User: The target is a TPM domain-containing protein from an unclassified Sphingomonas.

Target sequence: MTGRVVDTADLLPPDKEALLDRALVQTEQATRSQFVVVTLPTLGGRRIEDVGLDLGRTWKLGRLNVDDGVLLIVAPTERQVRIEVGYGLEGVLRDEEAKAIITDTIIPRIRSGDMPGAILAGSAAIIREINVPGATP

Starting minibinder: MIEIVVEKRRFSLKARLEDGEVTVYYRYKDEEEWRVLFRISRKKYKEFVKMLADDVTSDRELLDYLFLFWFAQRQ

Folding the sequences together gives this model.
Amino acid sequence: MTGRVVDTADLLPPDKEALLDRALVQTEQATRSQFVVVTLPTLGGRRIEDVGLDLGRTWKLGRLNVDDGVLLIVAPTERQVRIEVGYGLEGVLRDEEAKAIITDTIIPRIRSGDMPGAILAGSAAIIREINVPGATP
Amino acid sequence: MIEIVVEKRRFSLKARLEDGEVTVYYRYKDEEEWRVLFRISRKKYKEFVKMLADDVTSDRELLDYLFLFWFAQRQ
């Protein structure tokens, strides 16, 4: 129900973290799709794809509906980012759109040393993609 | 009056800033008609500028951040 932003790497200023968390809660209420942002100080030698799968399974066991969800994962030590898209949203946020967000929005900010901006801009782009009418009638 | 248009796969988005108020529209690719998606009042847009405008680096990012802000301000 709460904790849509899990910033364990402490990358977001508190005011931006709160703003993003409110936006994610409201996006879920408007679309019935969960969007969660997770930052991890390190992947601990694991592949980000496997970490994404484990996180998705953990939230499915809770009260969250991950099949209709999106997970943004940022690992600053490895400088890796992943957008995990649930089956119910694949028609809305397709692989090519998710890749473009990473390539065009998130990665350039990471490369310039703006990790808070990478998370905010990336999250904003995902919110925009999943909230346009006609994407999921 | 300032107007920003971003083309996407199935639709276009438009943000129109007029008299300190922002209106965001959408339009399907095969249609001429723009439909209102949401508005941000003068007062709220001033808050947006204080919190987020310095983070915006392009017209597309402006539209993205307007979505984020609008959702964050909902009840």

None of these binders has been made or tested; structures and outcomes alike are predictions.

The first step is A to G at position 72, in the binder's second helix, where alanine touches target L19 and A23 and its backbone hydrogen-bonds to R22. How does this alter predicted recognition of the target?

Reply: Predicted recognition worsens sharply, and no reliable bound arrangement emerges. Glycine probably costs both a small hydrophobic contact and some helix stability.

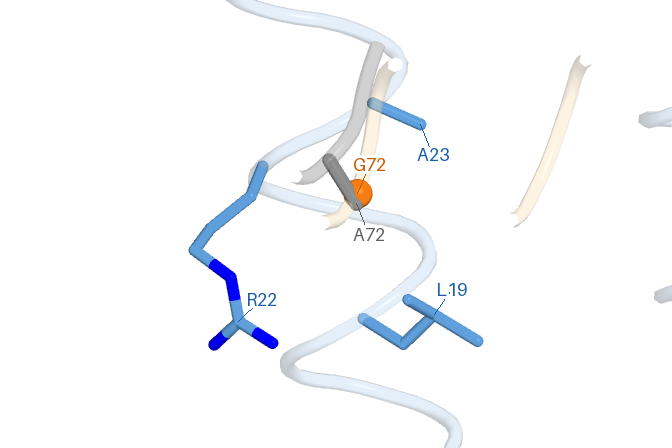
A to G at position 72, with the old side chain gray, the new residue orange, and target L19, R22 and A23 blue. In every panel, a dashed line is a polar contact in that particular model; the description keeps to bonds found in a majority of the models.

User: In the same helix, Y65 lies against target L120, A121 and A124, hydrogen-bonding to the A121 backbone. With Y to F at position 65, is the binder predicted to be stronger or weaker than the running best?

Reply: Neither; predicted binding is about equal, so the starting design stays. Phenylalanine keeps the packing without the hydrogen bond, suggesting that the ring matters more than the hydroxyl.

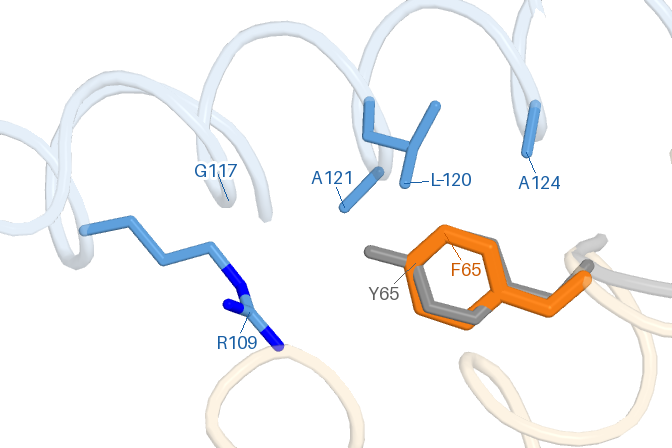
Y to F at position 65, beside target L120, A121 and A124.

User: Binder loop residue R10 only grazes target G91, G134 and A135. How does predicted binding shift, if at all, with R to L at position 10?

Reply: It shifts far downward, leaving no convincing modelled complex. Arginine's faint contacts don't explain so large a loss.

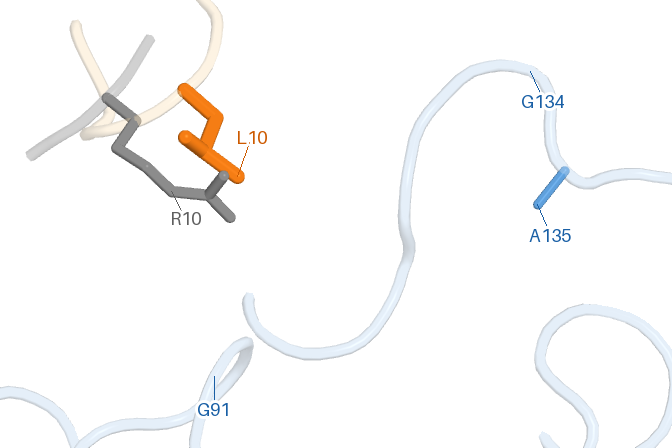
R to L at position 10, near target G91, G134 and A135.

User: In which direction does R to K at position 10, replacing that same lightly touching arginine, push predicted binding?

Reply: Steeply downward, again without a dependable predicted complex. Positive charge alone seems insufficient; arginine may help shape the loop.

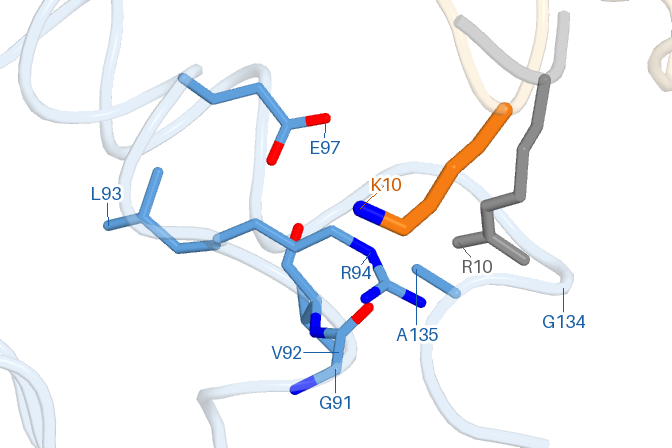
R to K at position 10, overlaid on the earlier pose near target G91, R94 and G134.

User: F71, in the binder's second helix, nestles among target A23, Q26, T27, A30, I127 and N131. Is F to S at position 71 predicted to be a gain-of-affinity substitution?

Reply: No, it greatly reduces predicted affinity, and the binder's placement becomes uncertain. Small, polar serine presumably cannot fill the ring's space between the target's helices.

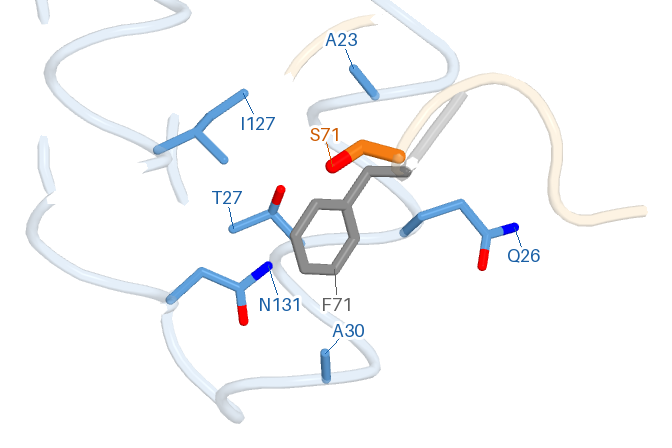
F to S at position 71, among target A23, T27, I127 and N131.

User: D55, in the binder's first helix, forms a salt bridge with target K16 and a backbone hydrogen bond to R109. How does D to Y at position 55 alter modelled recognition?

Reply: Modelled recognition improves, and this becomes the running best. Tyrosine keeps the backbone bond and rests against target K16, P116, G117 and L120, while binder T57 gains a hydrogen bond to target R109. Covering this largely nonpolar patch probably outweighs the lost salt bridge.

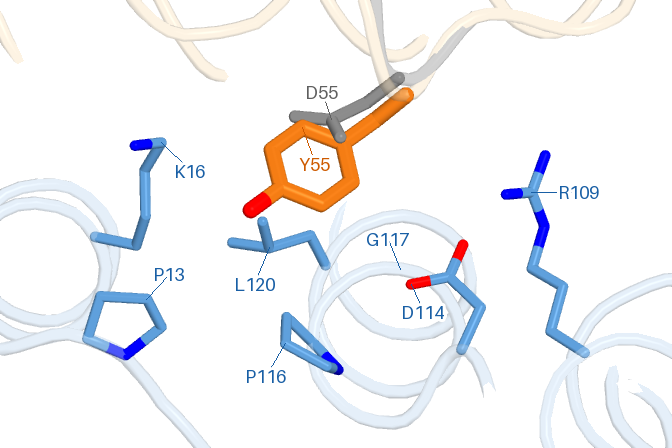
D to Y at position 55, with target K16, P116, G117 and L120.

User: The next step is Y to W at position 55, replacing the tyrosine on that patch. Is the expected result a stronger binder than the running best, or a weaker one?

Reply: A much weaker one is predicted, with no trustworthy bound structure. The larger indole may not fit where tyrosine does.

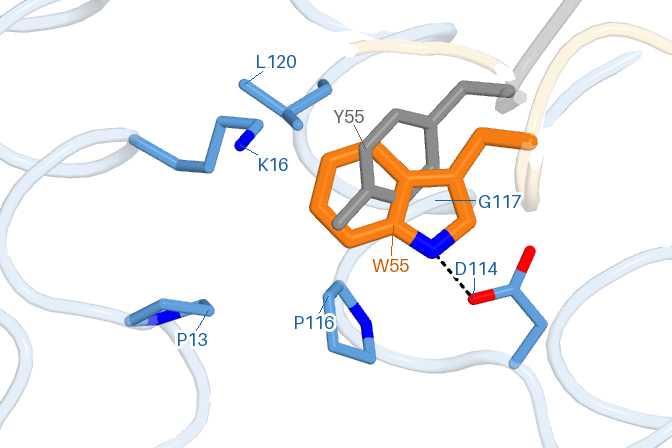
Y to W at position 55, near target K16, P116 and L120.

User: Y28, on the binder's third strand, touches target V132 and hydrogen-bonds to the P133 backbone. Can you tell me how predicted binding shifts with Y to E at position 28?

Reply: It shifts strongly downward, and the prediction settles on no clear complex. Charged glutamate is probably a poor substitute for a ring against this nonpolar stretch of target loop.

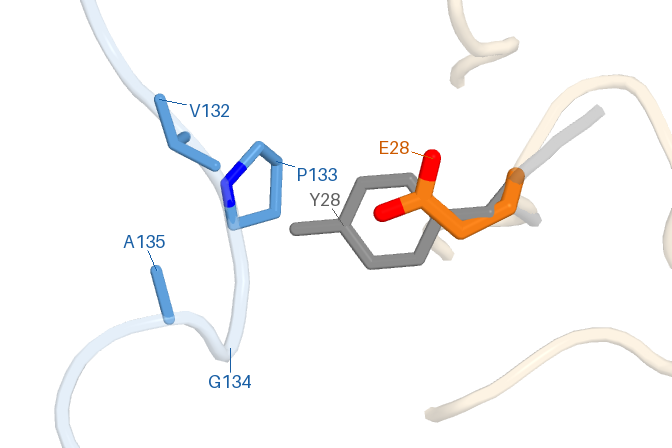
Y to E at position 28, overlaid on the earlier pose beside target V132 and P133.

User: D64, in the binder's second helix, meets target A124 and A125 and forms a salt bridge with R128. Which way does D to S at position 64 push predicted binding?

Reply: Far downward. In the model, serine touches target A124 and hydrogen-bonds to R128, but loses A125 and the salt bridge. A neutral hydrogen bond apparently cannot replace the charge pair.

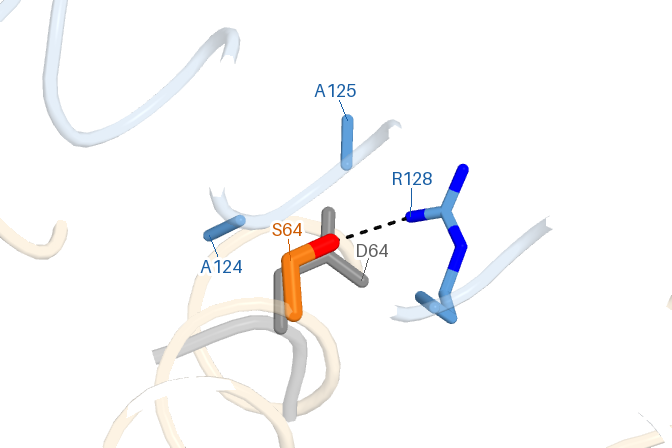
D to S at position 64, with target A124, A125 and R128.

User: L52, in the binder's first helix, contacts target L19. Does L to F at position 52 bring a predicted gain in affinity?

Reply: No, predicted affinity falls heavily. Phenylalanine reaches target K16 as well as L19, but binder Y65 loses its hydrogen bond, and binder L68 and F71 lose touch with target I127 and A30, respectively. The added bulk may unseat the binder's second helix.

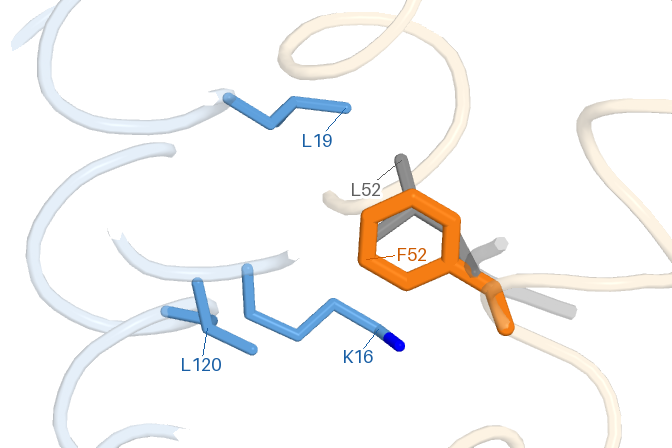
L to F at position 52, beside target K16, L19 and L120.

User: Q73, at the end of the binder's second helix, just brushes target L19 and R22. What does Q to L at position 73 do to predicted recognition?

Reply: Predicted recognition becomes much worse. Leucine finds no lasting target contact, and binder L52, Y55 and D64 each lose an interaction, though others appear elsewhere. The interface may shift, but the local contacts offer no clear cause.

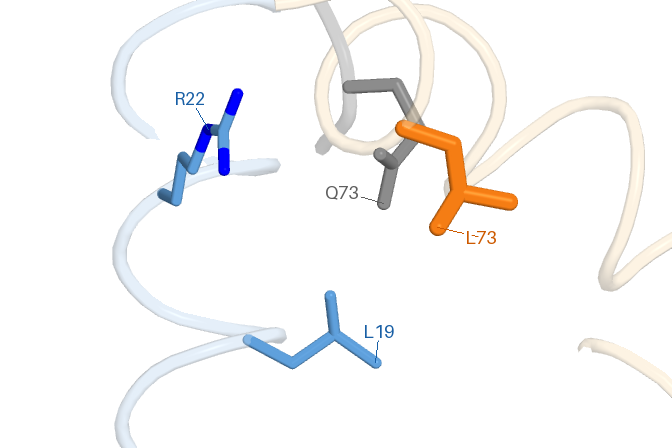
Q to L at position 73, near target L19 and R22.

User: Just beyond that helix, binder R74 leans on target Q26. Does R to L at position 74 give a stronger or weaker predicted binder?

Reply: A far weaker one, whose modelled position is unreliable. A long polar side chain may suit this edge of the interface better than leucine.

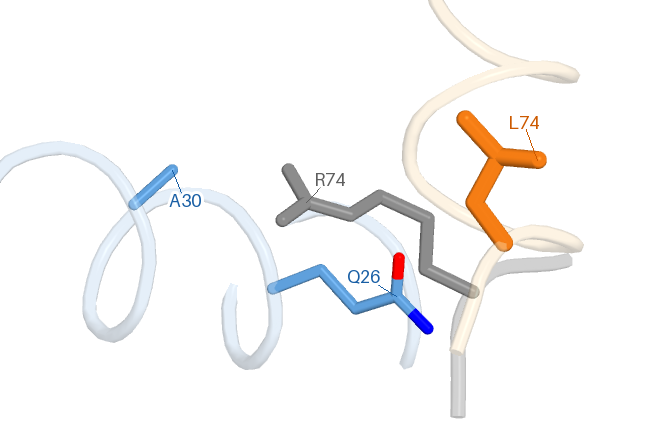
R to L at position 74, near target Q26 and A30.

User: Binder Y55 still covers target K16, P116, G117 and L120. How does computed binding shift, if at all, with Y to Q at position 55?

Reply: Computed binding drops a long way. Glutamine holds no consistent target contact, and binder T57 loses its bond to target R109. The patch seems to favor a ring of tyrosine's size.

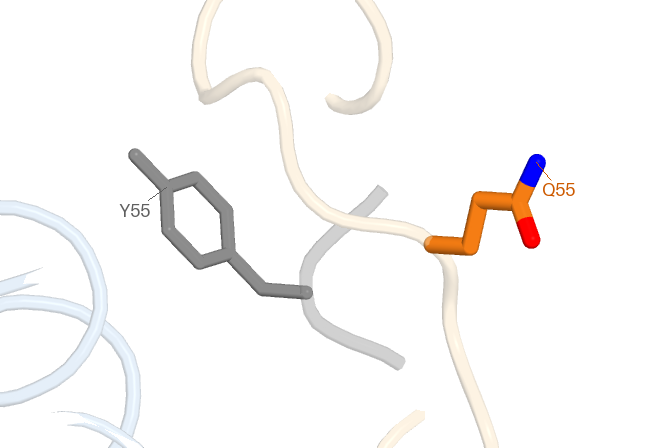
Y to Q at position 55, with the old binder overlaid on the new pose and no target residue near enough to draw.

User: In the running best, Y65 contacts target L120 and A121 and hydrogen-bonds to the latter's backbone. In which direction does Y to F at position 65 push predicted binding here?

Reply: Upward, so F65 joins Y55 in the running best. The modelled ring keeps both contacts without the hydrogen bond, and binder D64 now also presses against target R128. This substitution is about neutral in the starting design, so its benefit appears to depend on Y55, perhaps because both rings share target L120.

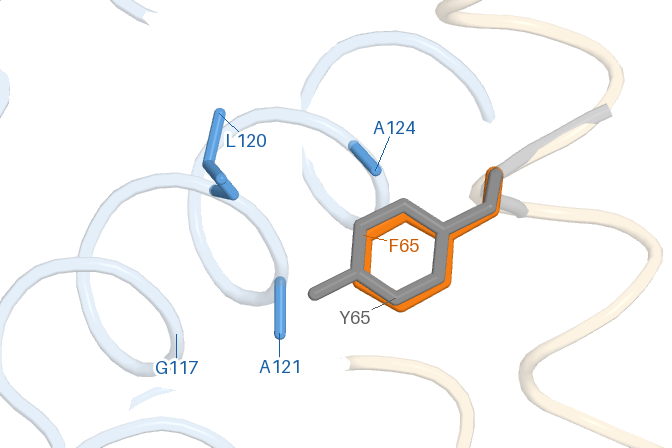
Y to F at position 65, with target G117, L120, A121 and A124.

User: Binder loop residue R9 hydrogen-bonds to the backbone of target G91 and V92, lies against the like-charged R94, and forms a salt bridge with E97. Is R to S at position 9 expected to raise affinity?

Reply: No, expected affinity drops sharply, and no credible complex emerges. Serine is probably too short for those backbone bonds, and it has no charge to offer target E97.

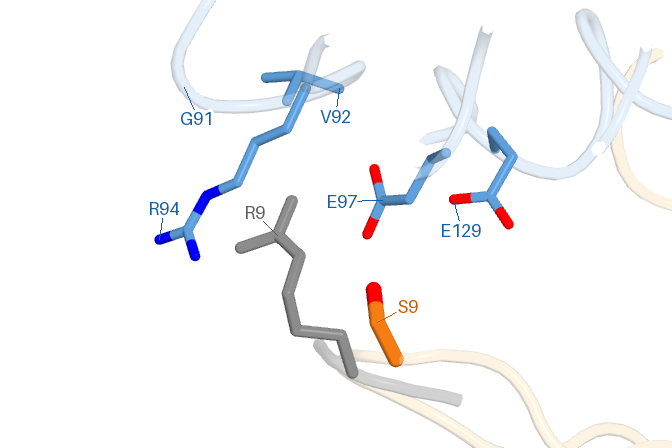
R to S at position 9, overlaid on the earlier pose near target G91, V92, R94 and E97.

User: Binder D64 sits against target A124, A125 and R128, pairing with the arginine's charge. How does D to A at position 64 alter predicted recognition?

Reply: Predicted recognition worsens greatly, with no well-defined placement. Together with the serine result, this suggests that the negative charge is important.

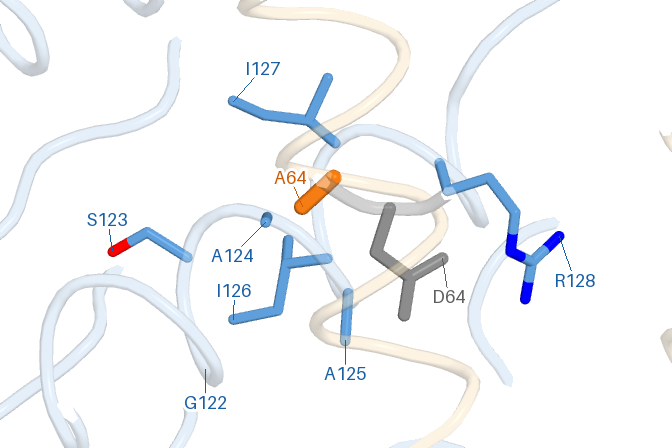
D to A at position 64, overlaid on the earlier pose beside target A124, A125 and R128.

User: L68, in the binder's second helix, touches target A23 and A124. Is the variant with L to K at position 68 predicted to be stronger or weaker?

Reply: Much weaker, and the prediction cannot place it reliably. Lysine would probably bury an unpaired charge in the hydrophobic middle of the interface.

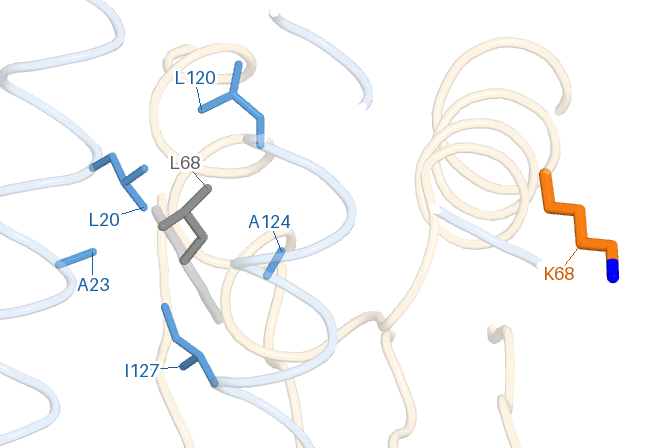
L to K at position 68, overlaid on the earlier pose among target A23, A124 and I127.

User: L37, on the binder's fourth strand, rests on target P133. Can you tell me how predicted binding shifts with L to W at position 37?

Reply: Predicted binding shifts upward, and W37 enters the running best. Tryptophan spans target N131, V132 and P133. Binder Y28 gains packing against target P133, while binder F67 loses its contact with target N131. The broad indole likely covers this loop more fully than leucine.

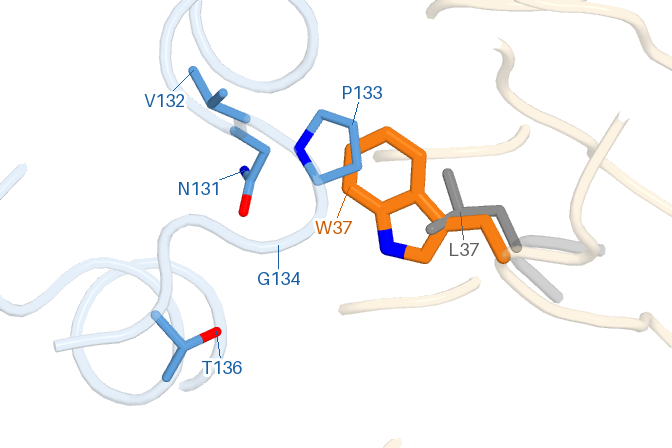
L to W at position 37, with target N131, V132 and P133.

User: E61, in the binder's second helix, forms a salt bridge with target R109. Which way does E to D at position 61 push predicted binding?

Reply: Predicted binding stays roughly put, so the running best keeps E61. Aspartate preserves the salt bridge, suggesting that either length of acid can serve.

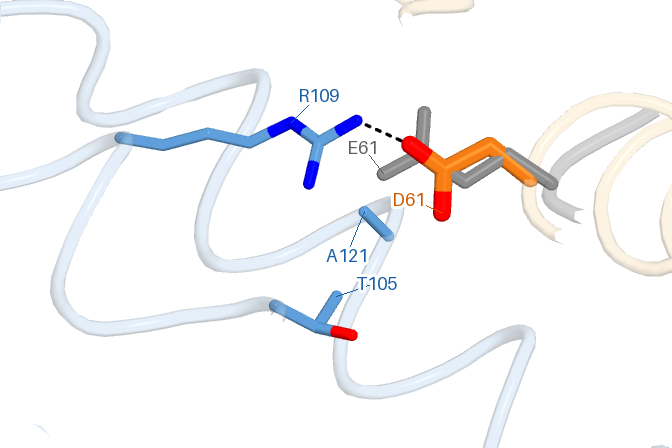
E to D at position 61, near target T105, R109 and A121.

User: Which design is best overall, and what does this target want from a binder?

Reply: The best combines D to Y at position 55, Y to F at position 65 and L to W at position 37, and is predicted to bind far better than the start.

Final sequence: MIEIVVEKRRFSLKARLEDGEVTVYYRYKDEEEWRVWFRISRKKYKEFVKMLADYVTSDRELLDFLFLFWFAQRQ

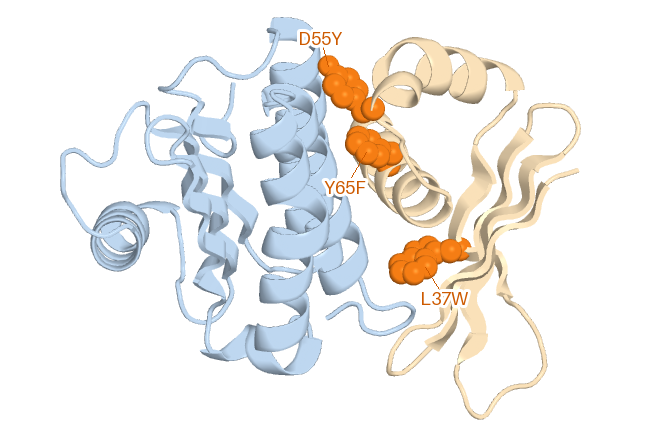
The whole final complex, with the target pale blue, the binder pale orange and the side chains that differ from the start as orange spheres.

The predictions favor a closely fitted hydrophobic face against the target's helices, built from binder L52, F65, L68, F71 and A72. They also favor aromatic cover beside it: tyrosine at binder position 55 for the patch around target P116 and L120, and tryptophan at 37, along with Y28, for the target's P133 loop. Phenylalanine at 65 shows an advantage only with Y55 present.

Around that face, they favor charge pairs: binder R9 with target E97, binder D64 with target R128, and either acid at binder position 61 with target R109. Binder R10, Q73 and R74 are best retained despite their sparse contacts.

They disfavor extra bulk at binder positions 52 and 55, glutamine at 55, shrinking 71 or 72, introducing charge at 28 or 68, and removing it at 9 or 64.